The target is a DUF2508 family protein from Bacillaceae, and the sequence used here may be just one domain of it.

Target sequence: MFFRRKGWLRKEFDEKLLTQLTDIRTDWANQKALVDKSFDPSEEILSYAKLTEAKYFYLLKQAKNRKINIRK

The site is a helical surface that mixes hydrophobic and charged side chains, and we approach it with a minibinder of 86 residues.

Starting design: HLSARSAIRTLRRAIRTLRRALNIRSSGAAEDDPDLRDRITDAVLNAMDLIEIALRVSITNASRRERRRILRLVRAALRIIYRIIQ

Here is the predicted structure of the unmutated complex.
């Protein structure tokens, strides 16, 4: 019988979180570009941009609290 | 699938949960209590999911009055989330 090692489970979690941070940063860049190109962006567009920013900062804070090595 | 009425109702509930989470964080009680930290995390992540859904409903399935109400609730939810993140 094989028991999961602590390091293995942490690595899997770290990789999932790092993937989400990469995706959110890309999404944030896309939303910022959309807003920058808009003459009069809708409140929905502005709110999406704020939501994406909040997701990024929150996930980044969670990664810091878990002492995950974040690389670009 | 989600109606504007349902989005409004669900987002109002999420805002109540966010306010409780902000109170827990502001009190300092979560610093040494993993269960309270998890409650704050759950409230924030759930609210973010609901905001995204509500914004889609605002575009696709809302009257002008319903849209204004959704957007007011989205702004309120985002303000609380940013205060929790600080």
């Amino acid at each position: 019988m094989f028991f999961r090692r602590k390091g293995w489970l942490r690595k899997e979690f770290d990789e999932k979180l790092l993937t989400q941070l990469t995706d959110i940063r890309t999404d944030w860049a896309n939303q910022k570009a959309l807003v920058d190109k808009s003459f009069d962006p809708s409140e929905e567009i502005l709110s999406y941009a704020k939501l994406t920013e909040a997701k990024y900062f929150y996930l980044l804070k969670q990664a810091k609290n878990r002492k995950i090595n974040i690389r670009k | 699938h989600l109606s504007a009425r349902s989005a409004i109702r669900t987002l109002r509930r999420a805002i109540r949960t966010l306010r409780r989470a902000l109170n827990i964080r502001s009190s300092g009680a979560a610093e040494d209590d993993p269960d309270l930290r998890d409650r704050i995390t759950d409230a924030v992540l759930n609210a973010m999911d609901l905001i995204e859904i509500a914004l889609r409903v605002s575009i696709t399935n809302a009257s002008r009055r319903e849209r204004r109400r959704i957007l007011r609730l989205v702004r309120a939810a985002l303000r609380i989330i940013y205060r929790i993140i600080q």

All the structures and binding outcomes that follow come from computation, and none has been measured.

The binder starts with its second and third helices against the target. At one end of the site, it meets the target's acidic Glu43 and Glu44. In the middle, it covers target Tyr48, Leu51 and Ala54, flanked by Lys50, Glu53 and Lys55. At the other end, it reaches target Tyr58 and Lys61. This design is our first running best, and a substitution is carried forward only if it improves the prediction.

Would ordering L71N give us a better binder than we have now? No, the prediction is an equivalent one. Leu71, in the binder's third helix, rests against target Glu43 and Glu44. Asparagine keeps those contacts and adds a hydrogen bond to Glu44. An amide suits acidic neighbours, but the new bond may do little more than replace one with water.

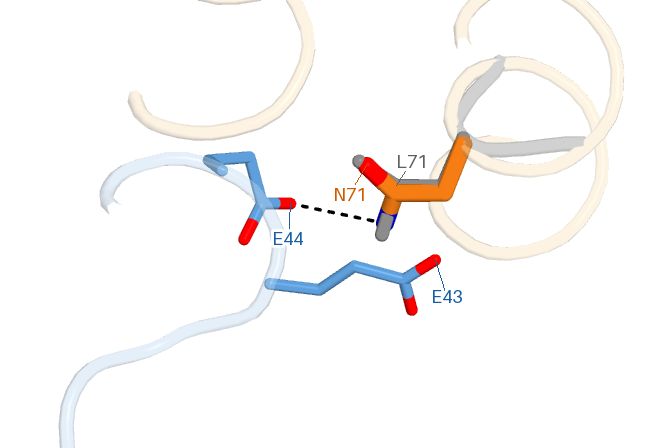
L71N beside target Glu43 and Glu44, with the old binder overlaid on the new pose, the old side chain gray, the new one orange and target residues blue. Dashes in these pictures mark polar contacts in a single prediction; the discussion ignores those that don't recur across predictions.

Is the R67N variant going to bind the target worse? No, it is expected to bind about equally. Arg67, in the binder's third helix, lies against target Glu44 and forms a salt bridge with it. The shorter asparagine makes no lasting contact, and binder Leu55 and Ser58 lose their hold on Glu44 too. The contacts do not explain why these losses cost so little.

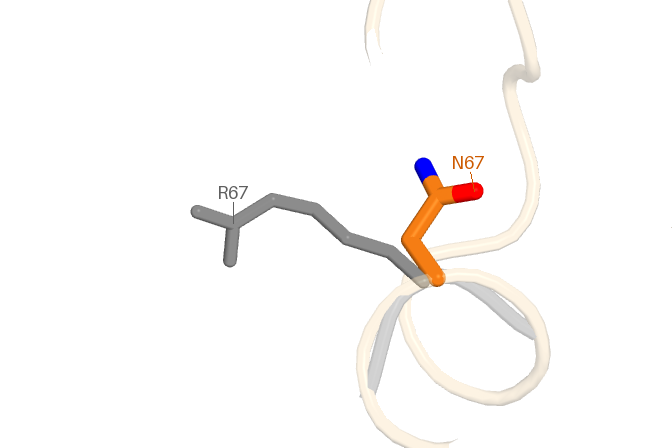
R67N, with the old binder overlaid on the new pose and no target residue near enough to draw.

What is the verdict on E52D? Neutral, as modelled. Glu52, in the binder's second helix, touches target Tyr48, shares a backbone hydrogen bond with it and forms a salt bridge with target Lys55. Aspartate keeps the charge but is a carbon shorter, and it only grazes target Tyr48, Leu51 and Lys55. The glutamate's interactions seem to bring little net benefit.

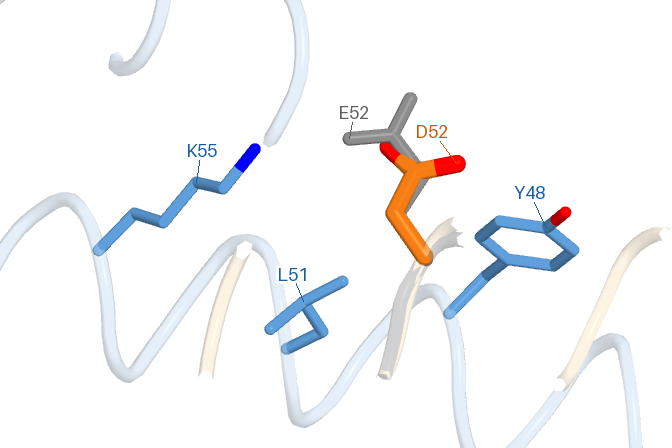
E52D near target Tyr48, Leu51 and Lys55, with the old binder overlaid on the new pose.

Would S58N give us a better binder? No, its predicted binding is much the same. Ser58, in the binder's second helix, sits against target Glu44 and hydrogen-bonds to it. Asparagine preserves the bond but not the packing, and binder Leu55 and Arg67 also stop pressing on that glutamate. Either small polar residue appears acceptable.

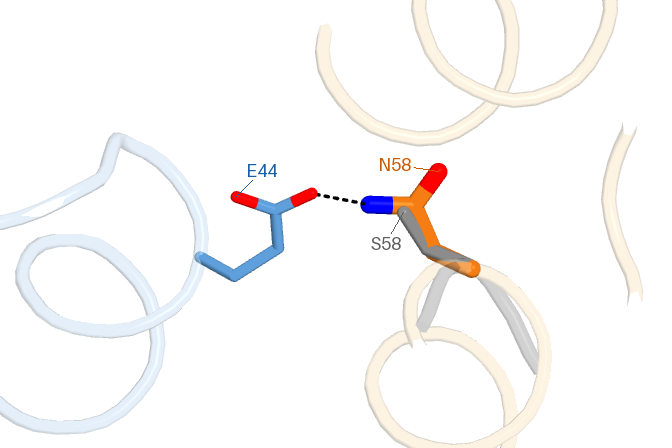
S58N beside target Glu44, with the old binder overlaid on the new pose.

Will the Y82K variant bind worse? No, about equally, by the prediction. Tyr82, in the binder's third helix, leans on target Ala54 and hydrogen-bonds to target Glu53 and the backbone of Lys50 and Ala54. Lysine could in principle pair with Glu53, yet it finds no stable partner. A well-connected residue, it seems, can still be dispensable.

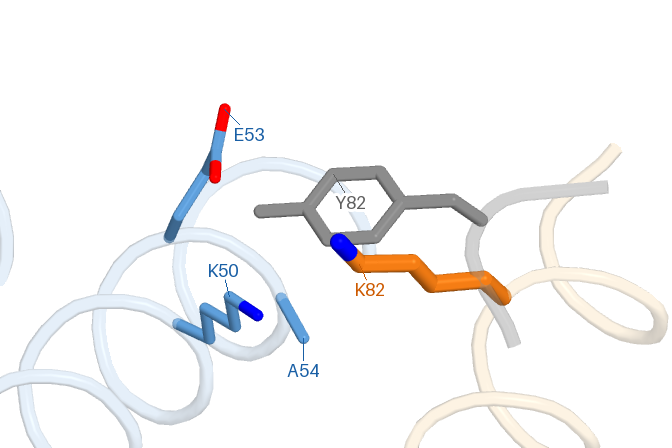
Y82K with target Lys50, Glu53 and Ala54.

How should we judge R67Y? Its computed effect is neutral. Tyrosine at binder position 67 still lies against target Glu44, with a hydrogen bond replacing arginine's salt bridge, while binder Ser58 loses contact with that glutamate. Together with the asparagine variant, this suggests that the position does not need a positive charge.

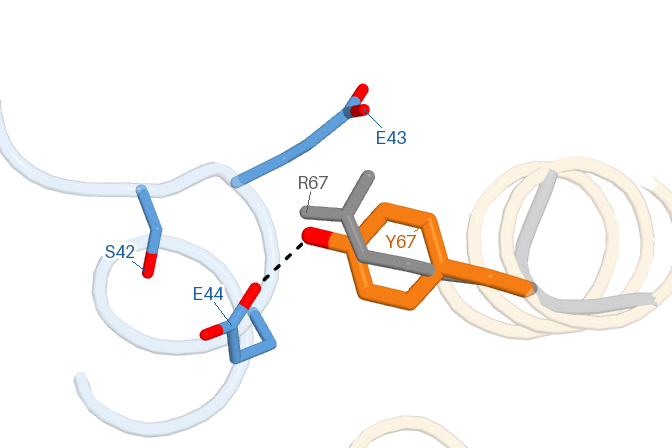
R67Y near target Ser42, Glu43 and Glu44, with the old binder overlaid on the new pose.

Would ordering I51L get us a better binder? No, we should expect an equivalent one. The binder's Ile51, in the second helix, meets the target's Leu51, and leucine does the same, although binder Ser58 no longer nestles against target Glu44. The two isomers probably offer similar hydrophobic surface despite their different branching.

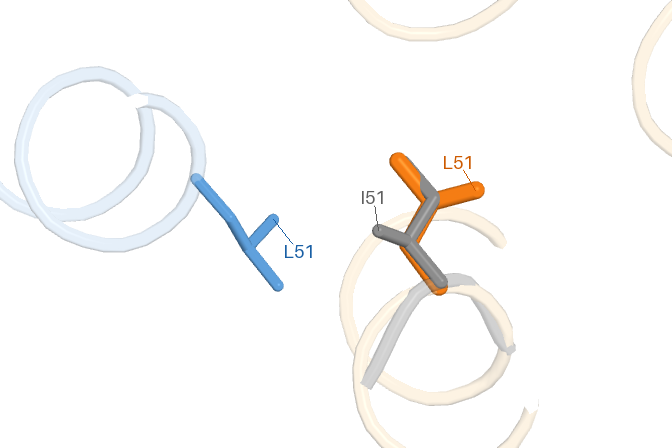
I51L facing target Leu51, with the old binder overlaid on the new pose.

Does R56L weaken binding? No, the modelled binding holds about level. Arg56, in the binder's second helix, has a backbone hydrogen bond with target Tyr48, whereas leucine has no persistent contact with the target. That bond appears to matter little.

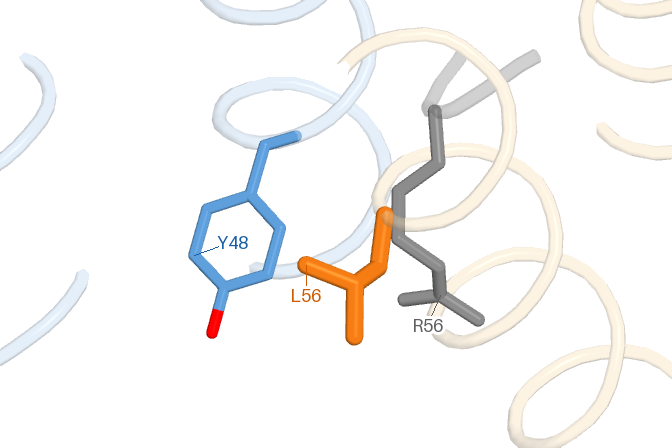
R56L with target Tyr48.

What is the verdict on Y82F? Neutral, in the prediction. Removing the hydroxyl from binder Tyr82 removes its hydrogen bonds, but the ring rests on target Lys50, Glu53 and Ala54, and binder Ile85 gains contact with target Phe57. As with lysine, those bonds seem optional, and the starting design remains the running best.

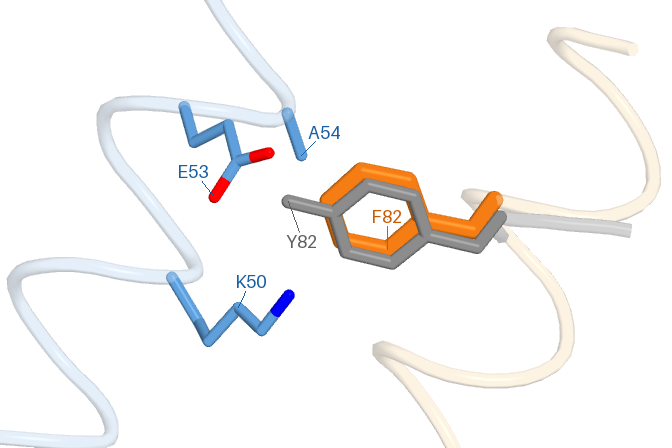
Y82F with target Lys50, Glu53 and Ala54.

Would R25Y give us a better binder than we have now? Yes, it is predicted to, and it becomes the running best. Arg25, in the binder's first helix, has no regular contact with the target, but tyrosine lies against target Tyr58 and hydrogen-bonds to it.

The binder's second helix adjusts as well. Its Thr41 moves a hydrogen bond from target Tyr58 to Gln62, its Asp38 settles against target Phe13, and its Arg37 comes near the like charge of target Arg66. Meanwhile, binder Met48 loses target Ala54, and binder Glu52 loses its salt bridge to target Lys55. The gain plausibly comes from enclosing the ring of target Tyr58 more fully and widening the interface. We carry Tyr25 forward.

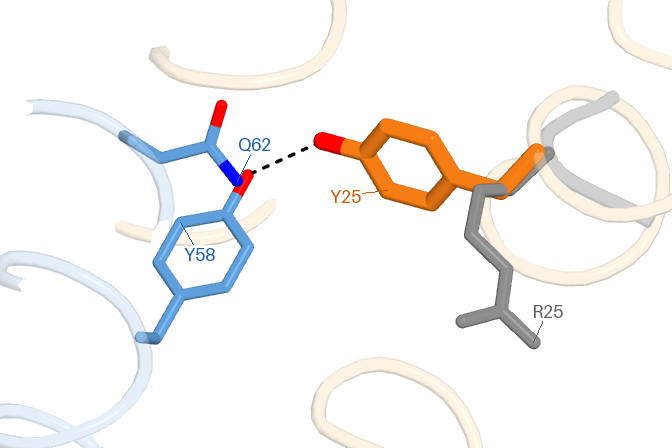
R25Y near target Tyr58 and Gln62, with the old binder overlaid on the new pose.

Is the I59A variant going to bind worse? Yes, far worse, according to the prediction. Ile59, in the binder's second helix, presses against target Glu44. With alanine, the binder cannot be placed reliably on the target, so there are no new contacts to interpret. Isoleucine's bulk may support this end of the interface or the binder's own fold, but its target contact alone does not explain so large a loss.

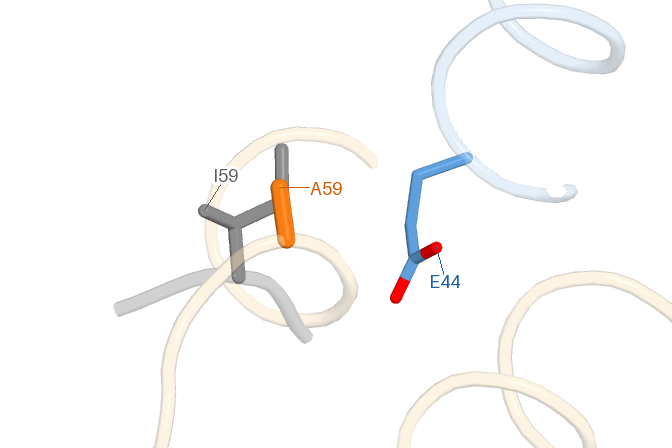
I59A beside target Glu44, with the variant overlaid on the earlier design's pose.

What is the verdict on M48W? Strongly detrimental, as computed. Met48, in the binder's second helix, fits among target Leu51, Lys55 and Tyr58. Tryptophan touches these and Ala54 too, and binder Thr41 regains its hydrogen bond to target Tyr58. However, binder Tyr25 loses both its bond and its packing with that tyrosine, and binder Asp35 loses a salt bridge that the running best makes with target Arg10. The large, rigid ring probably disturbs a fit that flexible methionine allows.

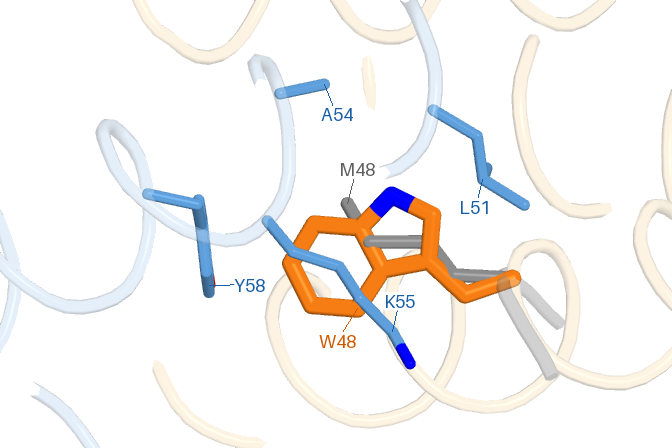
M48W among target Leu51, Ala54, Lys55 and Tyr58.

Would ordering R75H improve our binder? No, it is modelled as equivalent. Arg75, in the binder's third helix, forms a salt bridge with target Glu43. Histidine instead rests against that glutamate and hydrogen-bonds to it and to target Ser47. One polar arrangement apparently serves as well as the other, so arginine stays.

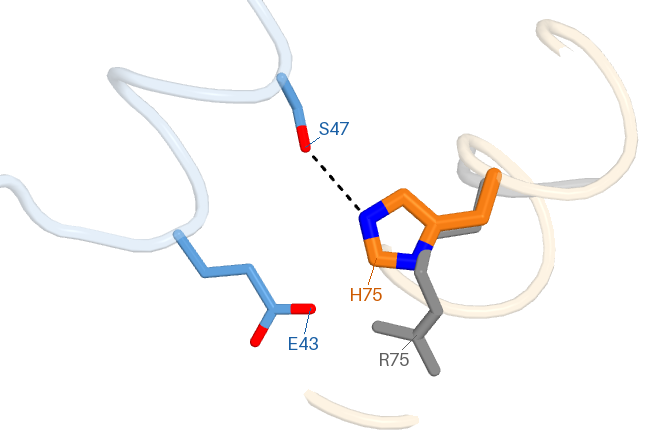
R75H with target Glu43 and Ser47.

Will the R37W variant bind the target worse? Yes, it is predicted to. Binder Arg37 sits near target Arg66, and tryptophan removes that pairing of like charges, lies against target Lys61 and Gln62, and hydrogen-bonds to the latter. Binder Thr41 also gains a bond to target Tyr58 and packing with Gln62. But binder Tyr25 leaves target Tyr58 for a hydrogen bond to Lys61, and binder Asp35 parts from target Arg10. These losses echo M48W, suggesting that new contacts from a bulky ring do not repay the disruption around it.

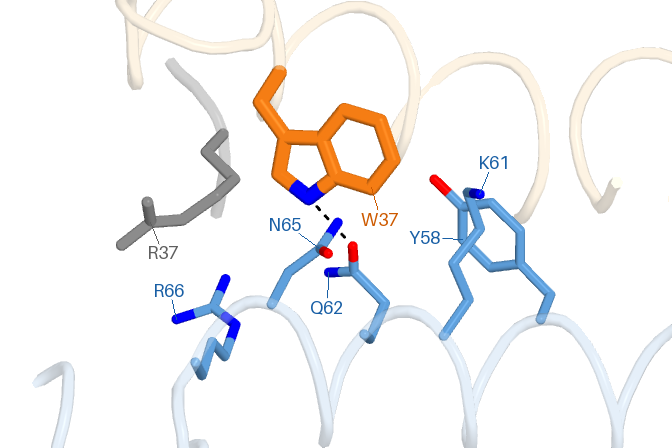
R37W with target Tyr58, Lys61, Gln62, Asn65 and Arg66.

And the verdict on D49N? The expected effect is neutral. In the running best, Asp49 of the binder's second helix forms a salt bridge with target Lys55. Asparagine, similar in shape but uncharged, keeps no regular contact. Surface ion pairs often contribute little because water also stabilizes the separated charges, which may be the case here.

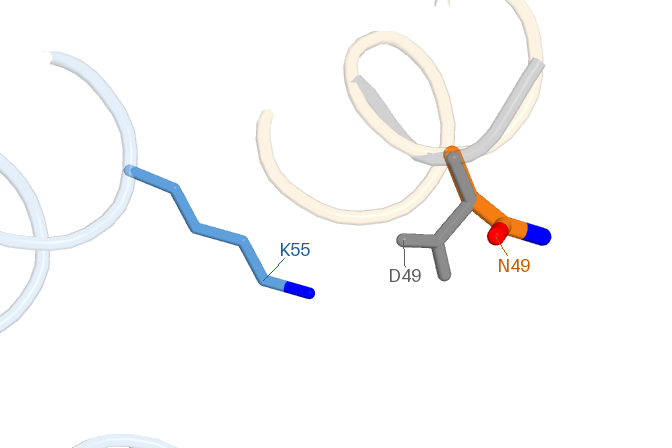
D49N with target Lys55.

Would D35T give us a better binder? No, an equivalent one, as computed. Asp35, in the binder's second helix, pairs with target Arg10, and threonine gives up that salt bridge without finding another partner. Both tryptophan variants also lose this bridge, so we can infer that their shared separation of binder Tyr25 from target Tyr58 is the likelier source of harm.

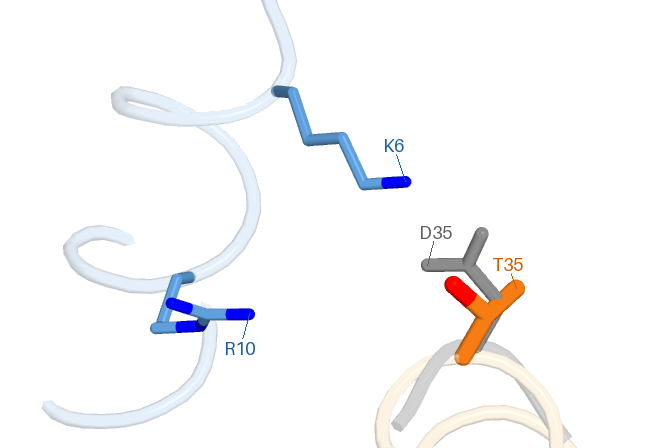
D35T with target Lys6 and Arg10.

Is the E52A variant going to bind worse? No, it is predicted to bind better, and it becomes the running best. By now binder Glu52 touches and hydrogen-bonds to target Tyr48 but has no salt bridge. Alanine keeps the contact without the bond, while binder Tyr82 loses its hydrogen bond to the backbone of target Ala54. Alanine favors helices and avoids holding an unpaired charge against an aromatic ring. Either could explain the gain, and aspartate, tried earlier on the starting design, offers neither advantage.

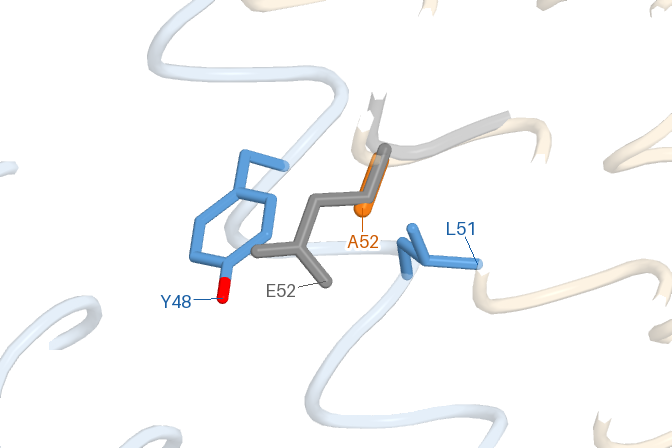
E52A with target Tyr48 and Leu51.

What is the verdict on R37D? Neutral, in the prediction. Reversing the charge at binder position 37 replaces a likely repulsion from target Arg66 with salt bridges to target Arg10 and Arg66, and binder Pro34 comes to rest against that Arg10. The chemistry looks favorable, and the contacts do not explain the lack of gain. Arginine stays.

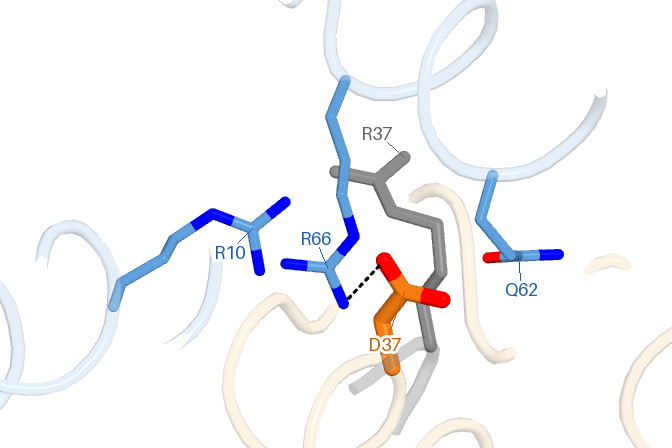
R37D with target Arg10, Gln62 and Arg66.

The best design overall carries R25Y and E52A. It is predicted to bind far better than the starting design, and its interface is modelled with confidence.

Final design: HLSARSAIRTLRRAIRTLRRALNIYSSGAAEDDPDLRDRITDAVLNAMDLIAIALRVSITNASRRERRRILRLVRAALRIIYRIIQ

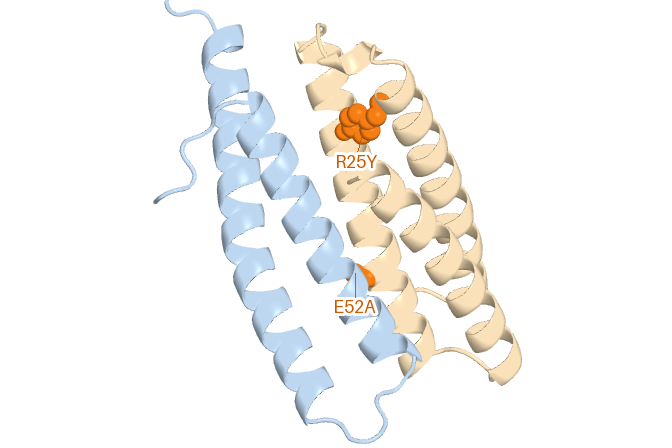
The final complex, with the target pale blue, the binder pale orange and the side chains changed by R25Y and E52A as orange spheres.

So what does this target want from a binder? The predictions favor a hydrophobic face over target Leu51, Ala54 and Tyr58, supplied by binder Val44, Leu45, Met48, Ile51, Leu78, Ile84 and Ile85. Of these binder positions, only 48 and 51 are tested: the first prefers methionine to tryptophan, and the second accepts either isoleucine or leucine. The predictions also favor a binder with tyrosine at 25 against target Tyr58, a small alanine at 52 against target Tyr48, and the bulk of isoleucine at 59 beside target Glu44.

Around these, binder positions 35, 49, 56, 58, 67, 71, 75 and 82 each tolerate the substitutions tried, and an extra hydrogen bond or salt bridge is no guarantee of a computed gain. What the predictions disfavor is trimming binder Ile59 to alanine, or placing tryptophan at binder position 37 or 48, where it adds local contacts but separates the binder's Tyr25 from the target's Tyr58.